The target is a DUF4102 domain-containing protein from Pseudomonadota, and the sequence used here may be only one domain of it. Domains of this family are typically found near the start of phage-type integrases. Every structure and every binding effect described below is inferred by computation; none has been observed in an experiment.

Target sequence: MKFDARRAKLLQPQQHIAFDDFPGLRLEATATRRTWTYRYRSPLDGHMRQIKLGDWPAMPLAAAVVKWETKRGIRDTGEEALSH

The binder is a nanobody, a single antibody domain that reaches its target mainly through three variable loops, CDR1, CDR2 and CDR3, carried on a conserved framework. Its residues are numbered sequentially along the chain, not by an antibody scheme.

Starting binder sequence: QVQLVESGGGLVQAGGSLRLACIASGRTFSILLMAWFRQAPGKEREFVAAIFWRSGNTYYGESVKGRFTISRDNAKNTVYLQMNRLKPEDTAVYFCAAVVSVPGSGSPSLSAQFWGQGTQVTVSS

Computed backbone of the complex, before any changes:
Amino acid sequence: MKFDARRAKLLQPQQHIAFDDFPGLRLEATATRRTWTYRYRSPLDGHMRQIKLGDWPAMPLAAAVVKWETKRGIRDTGEEALSH
Amino acid sequence: QVQLVESGGGLVQAGGSLRLACIASGRTFSILLMAWFRQAPGKEREFVAAIFWRSGNTYYGESVKGRFTISRDNAKNTVYLQMNRLKPEDTAVYFCAAVVSVPGSGSPSLSAQFWGQGTQVTVSS
């Protein structure tokens, strides 16, 4: 399904948008925020992890995809980012 | 390996225009998106614009929306950034980035990103 601003704006709390081309990338909603996250299974211990990449709309999809790819690379080294 | 080569930077007076180009070359790959980022001295790298390759969908940073236009030439694996109504605040090194799908298992799980060397844009008042 195509991503657009209307879909992001109408997203309800605890719902998310996922992206087939970018496994683990999600736009997640609370009552007031839309947050880009990367959800993955840690190669270190097999547990699911989730890290914040940024907030929508300040961080658009394209910027989130670039950051998602960076975090995927760090995951593969076994070092999970202590990003700020 | 994918190489990104930027061109088109330079010195321009405020209110002027520049057009940047970035050519992707290298081994077999499928571009997912190409993007421009910029970094001014003492500041963090800032998202400028991006285009998703297949769909042509574009995205812009808030500070450049309405002034900059990103476009692509699929046949040349080239992305362009048309920068109009330039301001001194646009002064930065502009970096081209690409997220690509690299041949492997036939799944998008094999992705990579590449960065160009950057091209200086200086806008004088």
């Amino acid at each position: 399904m195509k991503f657009d601003a209307r879909r992001a704006k109408l997203l309800q709390p605890q719902q998310h948008i996922a992206f087939d081309d970018f496994p683990g990338l999600r736009l997640e909603a609370t009552a007031t925020r839309r947050t880009w996250t990367y959800r993955y299974r840690s190669p270190l211990d097999g547990h699911m992890r989730q890290i914040k990449l940024g907030d929508w709309p300040a961080m658009p999809l394209a910027a989130a995809v670039v950051k998602w790819e960076t975090k995927r690379g760090i995951r593969d080294t076994g070092e999970e980012a202590l990003s700020h | 390996q994918v190489q990104l080569v930027e061109s088109g930077g330079g010195l321009v007076q405020a209110g002027g225009s520049l057009r940047l180009a970035c050519i992707a070359s290298g081994r077999t790959f499928s571009i997912l998106l190409m993007a421009w980022f910029r970094q001014a001295p003492g500041k963090e790298r800032e998202f400028v614009a991006a285009i998703f390759w297949r769909s042509g969908n574009t995205y812009y940073g808030e500070s450049v929306k309405g002034r900059f236009t990103i476009s692509r030439d699929n046949a040349k694996n080239t992305v362009y950034l048309q920068m109009n109504r330039l301001k001194p605040e646009d002064t930065a090194v502009y970096f081209c980035a690409a997220v690509v799908s690299v041949p492997g298992s036939g799944s998008p799980s094999l992705s990579a990103q590449f960065w160009g060397q950057g091209t200086q844009v200086t806008v004088s008042s």

In the modelled complex, the nanobody sits on a largely helical part of the target, running from L61 to D76, with the loop residue P60 beside it. The surface is mixed. Target residues A62, A63, V65 and V66 offer a greasy patch, while E69, R72, R75 and D76 bring charge. The binder's L33, in CDR1, packs against V65. In CDR2, F52 rests on F22, L61, A62 and V65, and Y59 covers P60, L61 and A62. The framework contributes F37, against V66, and F47, against P60, A62 and A63. CDR3 supplies V99, which touches V66 and E69, S111, which hydrogen-bonds to R72, and Q113, which bonds to several groups around V66, E69 and T70. Each round below changes one or more binder residues and compares the result with the incumbent, the best design so far.

Round 1 tries Q113L. Against the target, Q113L makes for a better binder, by prediction, and it becomes the incumbent. Position 113 lies late in CDR3, over the target helix. The glutamine's side chain hydrogen-bonds to the backbone of V66 and to E69 and T70, its own backbone bonds to E69, and it also packs on E69. Leucine gives up all of those hydrogen bonds and instead packs on V66, E69 and T70. V99 loses its contact with V66 as well. The likely reason for the gain is that a greasy side chain suits the space beside V66 better than a polar one.

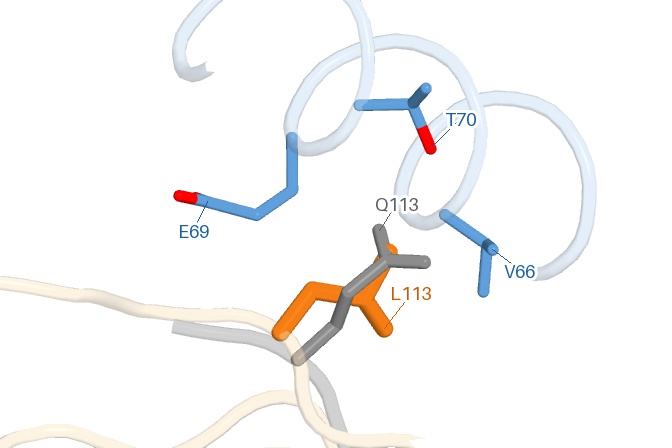
Q113L in close-up, with the old side chain in gray, the new one in orange and target residues V66, E69 and T70 in blue. In every panel, a dashed line is a polar contact in that particular model; the discussion ignores those that don't recur across predictions.

Round 2 tries Y59E. Predicted affinity after Y59E stands above that of the incumbent, so the mutation is carried forward. In CDR2, Y59 lays its ring over the target's P60, L61 and A62. Glutamate still packs on P60 and L61, and its side chain now hydrogen-bonds to the backbone of L61 and A62. Elsewhere, L33 gains contact with A62, and V99 with V65. A plausible reading is that the acidic group finds polar partners in the target's backbone that the tyrosine leaves unused.

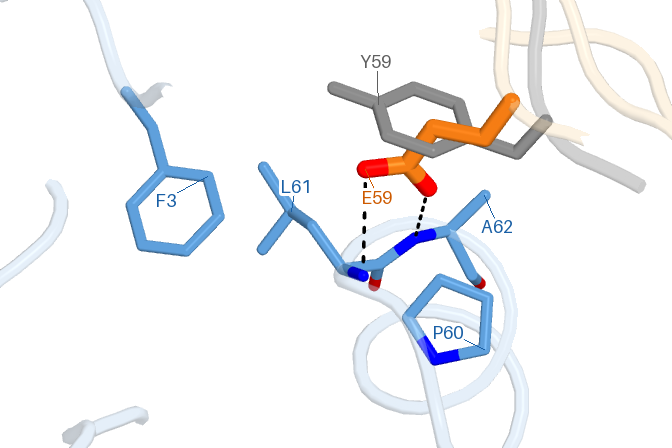
Y59E in close-up, with target residues P60, L61 and A62 among those drawn.

Round 3 tries A112G. Relative to the incumbent, A112G probably binds about the same, so the incumbent stays as it is. A112 sits in CDR3 next to the leucine at 113, yet it only grazes the target's E69, and glycine does no more. The one other change is that L32, in CDR1, now packs on F22. The level result probably reflects how little this small side chain contributes in the first place.

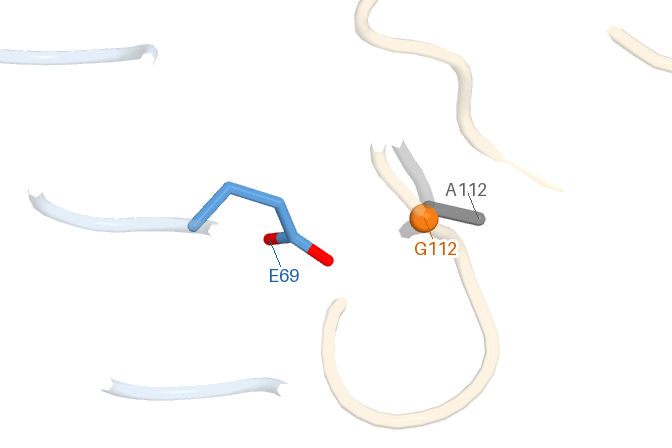
A112G in close-up, with target residue E69 drawn.

Round 4 tries S109R, S111D and L113M together, all in CDR3. If these three are made, the binder is predicted to bind the target far worse, and the incumbent is kept. Before the change, S109 bonds to R72 through its backbone, S111 hydrogen-bonds to E69, and L113 packs on V66 and E69. Afterwards, R109 reaches the backbone of D21 with its side chain, and M113 packs on V66, E69 and T70. D111 forms a salt bridge with R72 but also lies close to E69, which carries the same negative charge. The binder's R54 gains a salt bridge with D21, while L33 loses A62. Repulsion between D111 and E69 may be part of the trouble, but nothing here separates the three mutations.

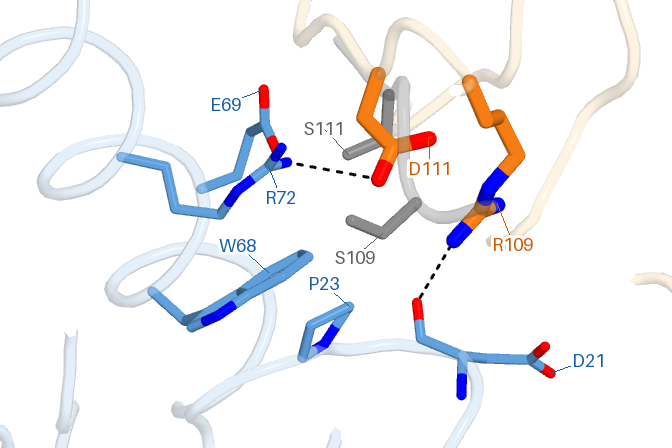
S109R and S111D in close-up, with target residues D21, E69 and R72 among those drawn.

Round 5 tries L32W, L33Y and E59I together. The binder bearing all three is predicted to engage the target far less tightly than the incumbent does, so none is kept. In the incumbent, L32 makes only slight contact with F22, L33 packs on A62 and V65, and E59 combines packing on P60 and L61 with hydrogen bonds to the backbone of L61 and A62. For the variant, the modelling settles on no trustworthy placement, so its new contacts cannot be read. Isoleucine's side chain cannot form hydrogen bonds, so losing those of E59 may contribute, though the blame cannot be divided.

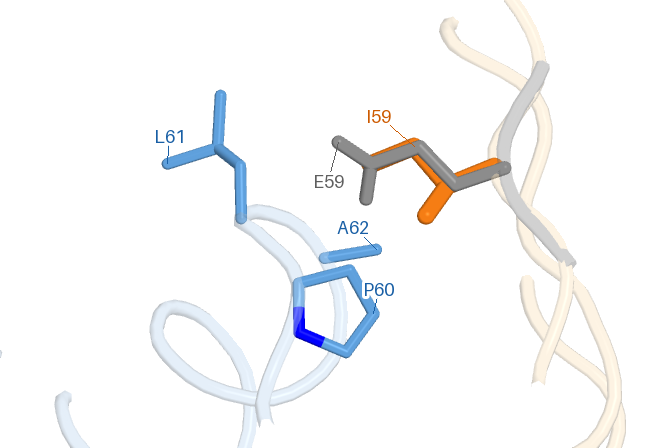
E59I in close-up, the variant laid onto the earlier design's pose, with target residues P60, L61 and A62 drawn.

Round 6 tries F52V. Honestly, the F52V mutant looks like a large step backward in predicted binding, and the incumbent stands. F52 is a CDR2 residue whose ring packs on the target's L61 and A62. Valine keeps only a faint touch on L61. R54 picks up a salt bridge with D21, but that does not appear to make up the difference. The simplest inference is that valine is too small to fill the place of the ring.

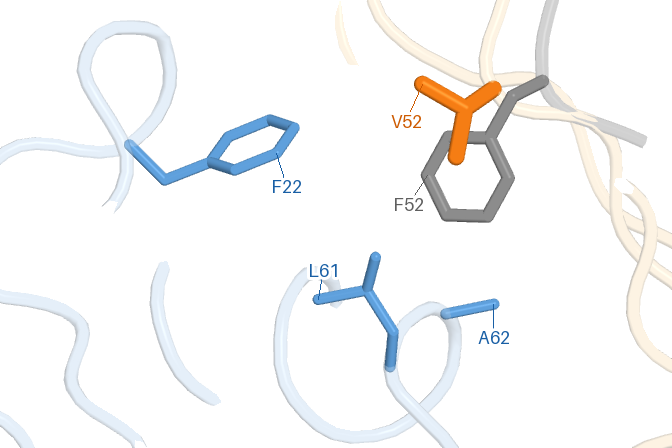
F52V in close-up, with target residues F22, L61 and A62 drawn.

Round 7 tries E59W, V99I and L110W together. Against the target, this trio makes for a much worse binder, by prediction, and the incumbent is unchanged. E59 is the residue that packs on P60 and L61 while bonding to the backbone of L61 and A62. V99 packs on V65, and L110 has only marginal contact with R72. Once more the variant has no pose reliable enough to describe. Two of the three mutations bring in a bulky tryptophan, and crowding is a reasonable suspicion, but the round cannot say which change matters.

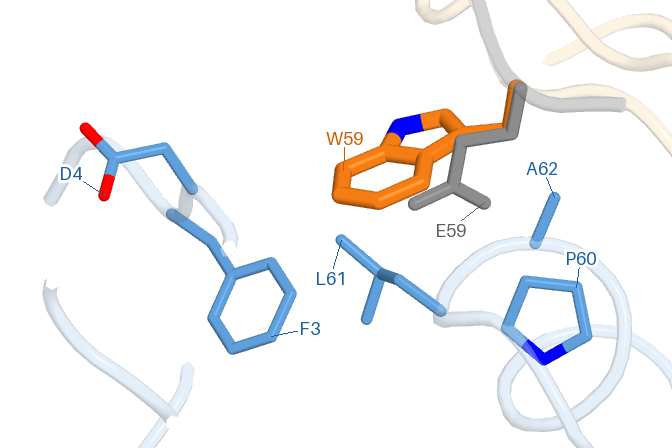
E59W in close-up, with target residues P60, L61 and A62 among those drawn.

Round 8 tries E59D, S105G and G106R together. Predicted affinity after this trio stands above that of the incumbent, and all three mutations are carried forward. D59 is one carbon shorter than glutamate. It packs on P60 and A62 and keeps a side-chain hydrogen bond to the backbone of A62, but not the one to L61. Position 105, in CDR3, has no steady target contact before or after. G106, also in CDR3, has none either, whereas R106 packs on R72 and G73, bonds to R72 through its backbone and forms a salt bridge with D76. Its neighbor S107 gains backbone hydrogen bonds to R72 and R75, while V99 loses V65. The pairing of opposite charges between R106 and D76 is an attractive explanation, but the three mutations arrive together and the credit stays shared.

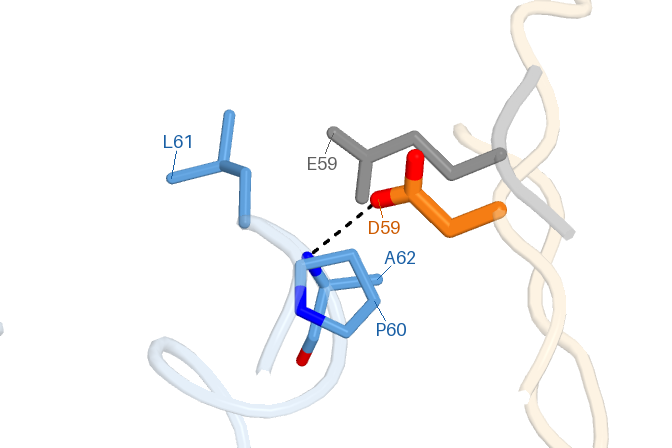
E59D in close-up, with target residues P60, L61 and A62 drawn.

Round 9 tries S111W. Relative to the incumbent, S111W probably binds far worse, so serine stays. S111, in CDR3, hydrogen-bonds to both E69 and R72. Tryptophan bonds to the backbone of D21 instead and packs on F22 and W68. Meanwhile R106 loses its backbone bond to R72 and its packing on R72 and G73. The large ring finds aromatic company, but its bulk probably disturbs the neighboring part of the loop.

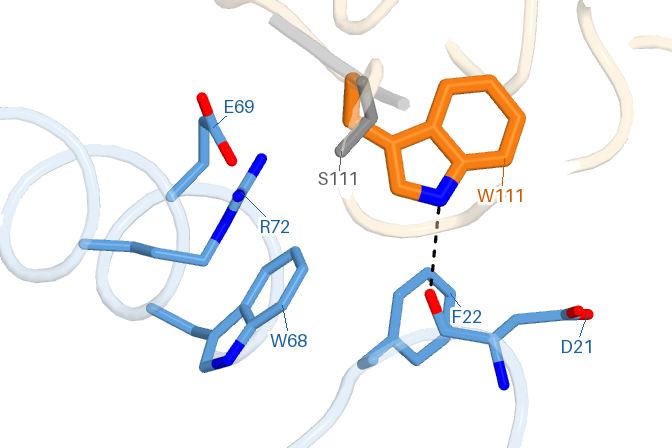
S111W in close-up, with target residues D21, F22, W68, E69 and R72 drawn.

Round 10 tries F52Y. If F52Y is made, the binder is predicted to bind the target far worse, and the incumbent keeps its phenylalanine. Tyrosine is phenylalanine with an added hydroxyl group. Here it still packs on L61 and A62 and even gains a side-chain hydrogen bond to the backbone of A62. On paper that is a richer set of contacts, so the contacts do not explain this result.

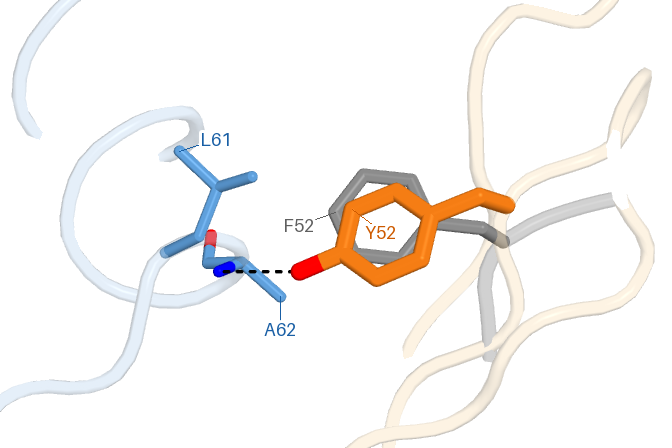
F52Y in close-up, with target residues L61 and A62 drawn.

Round 11 tries F52I. The binder bearing F52I is predicted to engage the target far less tightly than the incumbent does, and the mutation is dropped. Where phenylalanine packs on L61 and A62, isoleucine holds no lasting contact with the target at all. P108, in CDR3, gains a backbone hydrogen bond to R72. As with valine, the likely problem is a side chain too small to replace the aromatic ring.

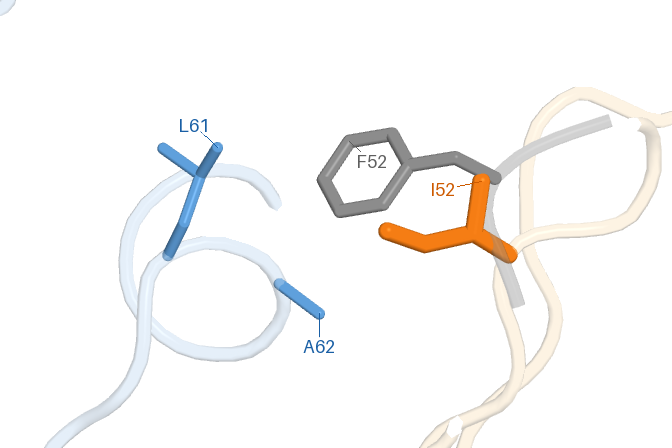
F52I in close-up, with target residues L61 and A62 drawn.

Round 12 tries L33F, S109D and L113I together. Honestly, this triple mutant looks like a large step backward in predicted binding, and the incumbent remains. F33 packs on A62 and V65, as leucine does, and adds V66. S109 packs on P23 and hydrogen-bonds to R72, but D109 merely skims P23. I113 keeps V66 and E69 and loses T70. Around them, L32 gains F22 and F52 gains M1, while D59 stops packing on A62 and R106 loses both its backbone bond to R72 and its packing there. The losses plausibly outweigh the gains, but they cannot be assigned to one mutation.

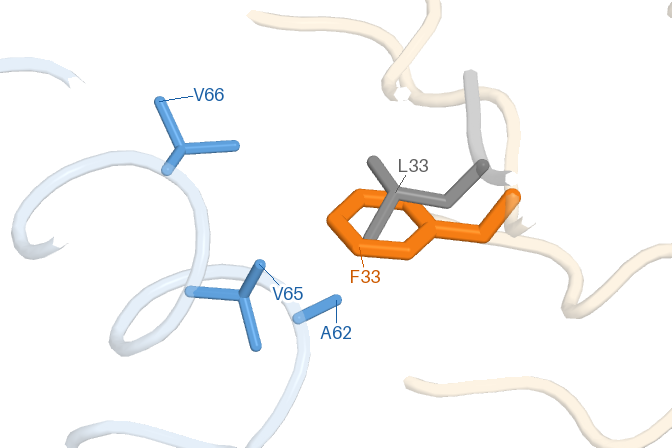
L33F in close-up, with target residues A62, V65 and V66 drawn.

Round 13 tries F52L, S107M and P108I together. Against the target, the trio makes for a much worse binder, by prediction, and the incumbent is retained. L52 has only light contact with L61, where phenylalanine packs on L61 and A62. M107 loses the backbone bonds that S107 makes to R72 and R75, and I108 packs on D21 where P108 packs on P23. V99 gains V65, but D59 loses its bond to the backbone of A62 and its packing there, and R106 loses its backbone bond to R72. Leucine lacks an aromatic ring, which may hurt at 52, though the other two changes could matter as much.

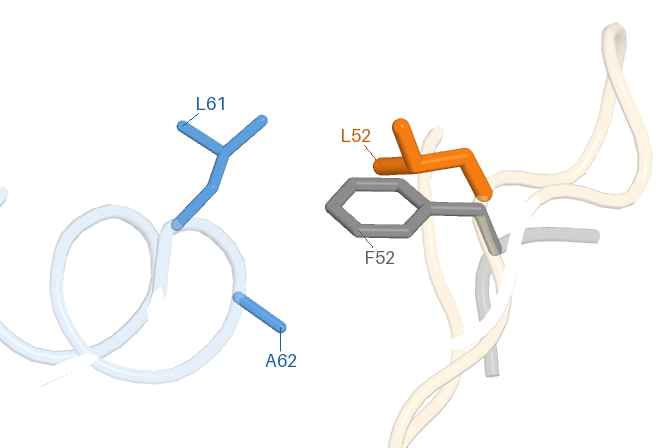
F52L in close-up, with target residues L61 and A62 drawn.

Round 14 tries L113F. Predicted affinity after L113F stands far below that of the incumbent, so leucine stays. L113 packs on V66, E69 and T70. The phenylalanine variant yields no placement firm enough to interpret, so there are no new contacts to compare. Both side chains are greasy, which suggests that size or shape, not polarity, is the difficulty.

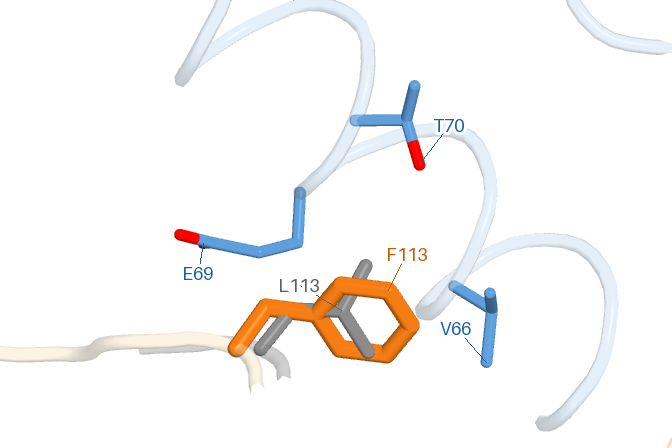
L113F in close-up, with target residues V66, E69 and T70 drawn.

Round 15 tries F52W. Relative to the incumbent, F52W probably binds about the same, and the incumbent is not replaced. Tryptophan keeps the packing on L61 and A62 and adds F22. V99 gains V65, and S111 gains a backbone hydrogen bond to R72. Against that, F47 loses A62 and S109 loses its hydrogen bond to R72. A large, greasy aromatic side chain seems to meet the need here, with gains and losses roughly cancelling.

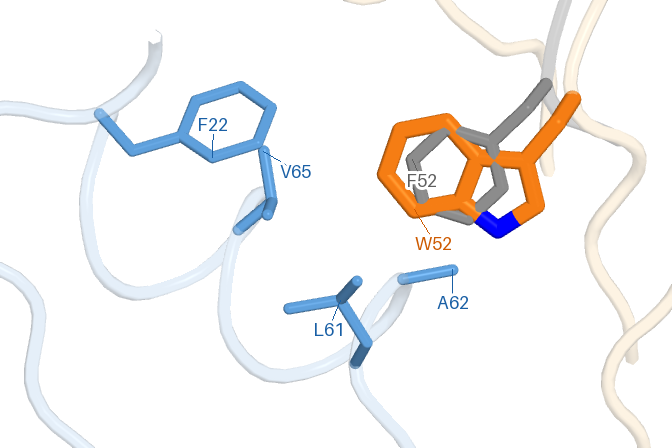
F52W in close-up, with target residues F22, L61, A62 and V65 drawn.

Round 16 tries S107A. If S107A is made, the binder is predicted to bind the target about equally well, and the incumbent stays in place. S107 meets R72 and R75 through hydrogen bonds from its backbone, and A107 makes the same ones. The serine's hydroxyl therefore appears to be dispensable.

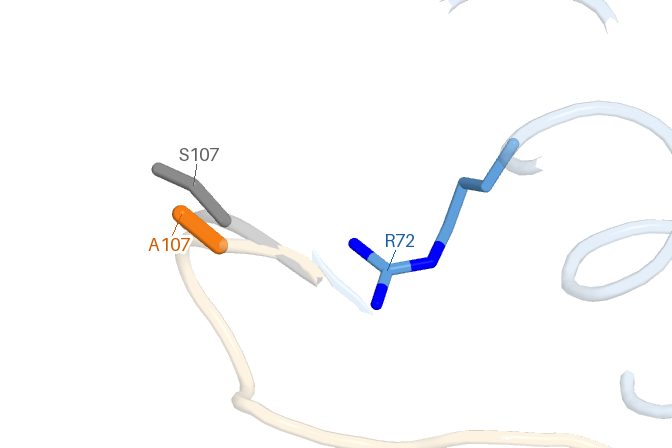
S107A in close-up, with target residue R72 drawn.

Round 17 tries S111N. The binder bearing S111N is predicted to engage the target less tightly than the incumbent does, and serine is kept. N111 gives up the hydrogen bond to E69. Its side chain bonds to the backbone of D21, and its own backbone bonds to R72. R106 again loses its backbone bond to R72 and its packing on R72 and G73. Asparagine is polar like serine but larger, so size may be what this spot resists.

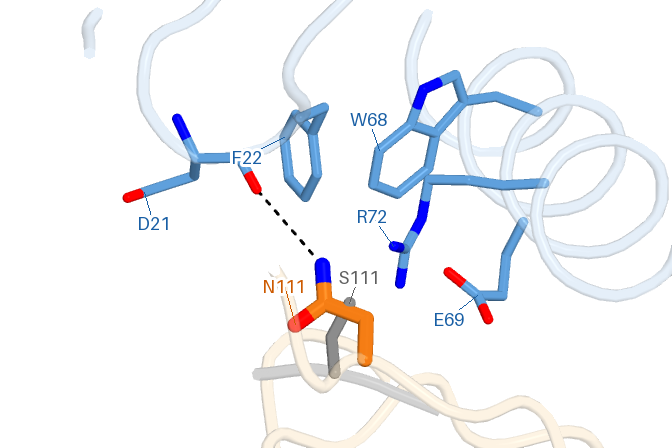
S111N in close-up, with target residues D21, E69 and R72 among those drawn.

The best design overall is therefore the one from round 8. It differs from the start by Y59D, S105G, G106R and Q113L, and it is predicted to bind far better than the starting nanobody.

Best binder sequence: QVQLVESGGGLVQAGGSLRLACIASGRTFSILLMAWFRQAPGKEREFVAAIFWRSGNTDYGESVKGRFTISRDNAKNTVYLQMNRLKPEDTAVYFCAAVVSVPGGRSPSLSALFWGQGTQVTVSS

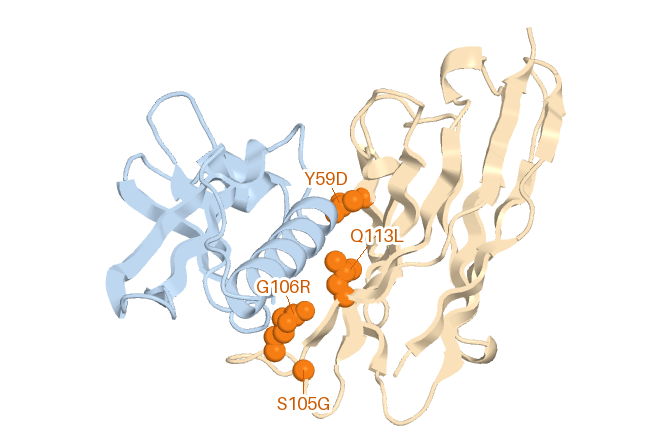
The whole final complex, with the target in pale blue, the binder in pale orange and the side chains that differ from the start as orange spheres.

What does this target want from a binder? The predictions favor a large, greasy aromatic side chain at binder position 52, over L61 and A62. Phenylalanine and tryptophan come out level, while valine, isoleucine and tyrosine each fall far behind on their own. Tyrosine's failure is a reminder that an extra hydrogen bond does not guarantee a gain.

At position 59, an acidic side chain that can bond to the target's backbone near A62 is favored. Glutamate beats tyrosine on its own, whereas aspartate is supported only as part of a successful trio. Isoleucine and tryptophan appear only in failing combinations, so the case against them is weaker.

At position 113, leucine is the favored fit beside V66, E69 and T70. Glutamine and phenylalanine do worse in direct comparisons, and methionine and isoleucine fail only in company. At position 111, small, polar serine suits the space between E69 and R72. Asparagine and tryptophan are both disfavored there, and aspartate, tested only with other changes, risks repulsion from E69.

Arginine at 106 is promising because it can pair with D76, though its benefit is not isolated from its companions. At 107, the backbone does the work, so alanine serves as well as serine, and at 112 alanine and glycine are interchangeable. L33 and the framework residues F37, F47 and W115 also line the greasy patch. L33 changes only within failing groups and the framework three are never varied, so keeping them is the cautious choice. Above all, the predictions warn against adding bulk within CDR3 at 111 or 113, and against shrinking the aromatic side chain at 52.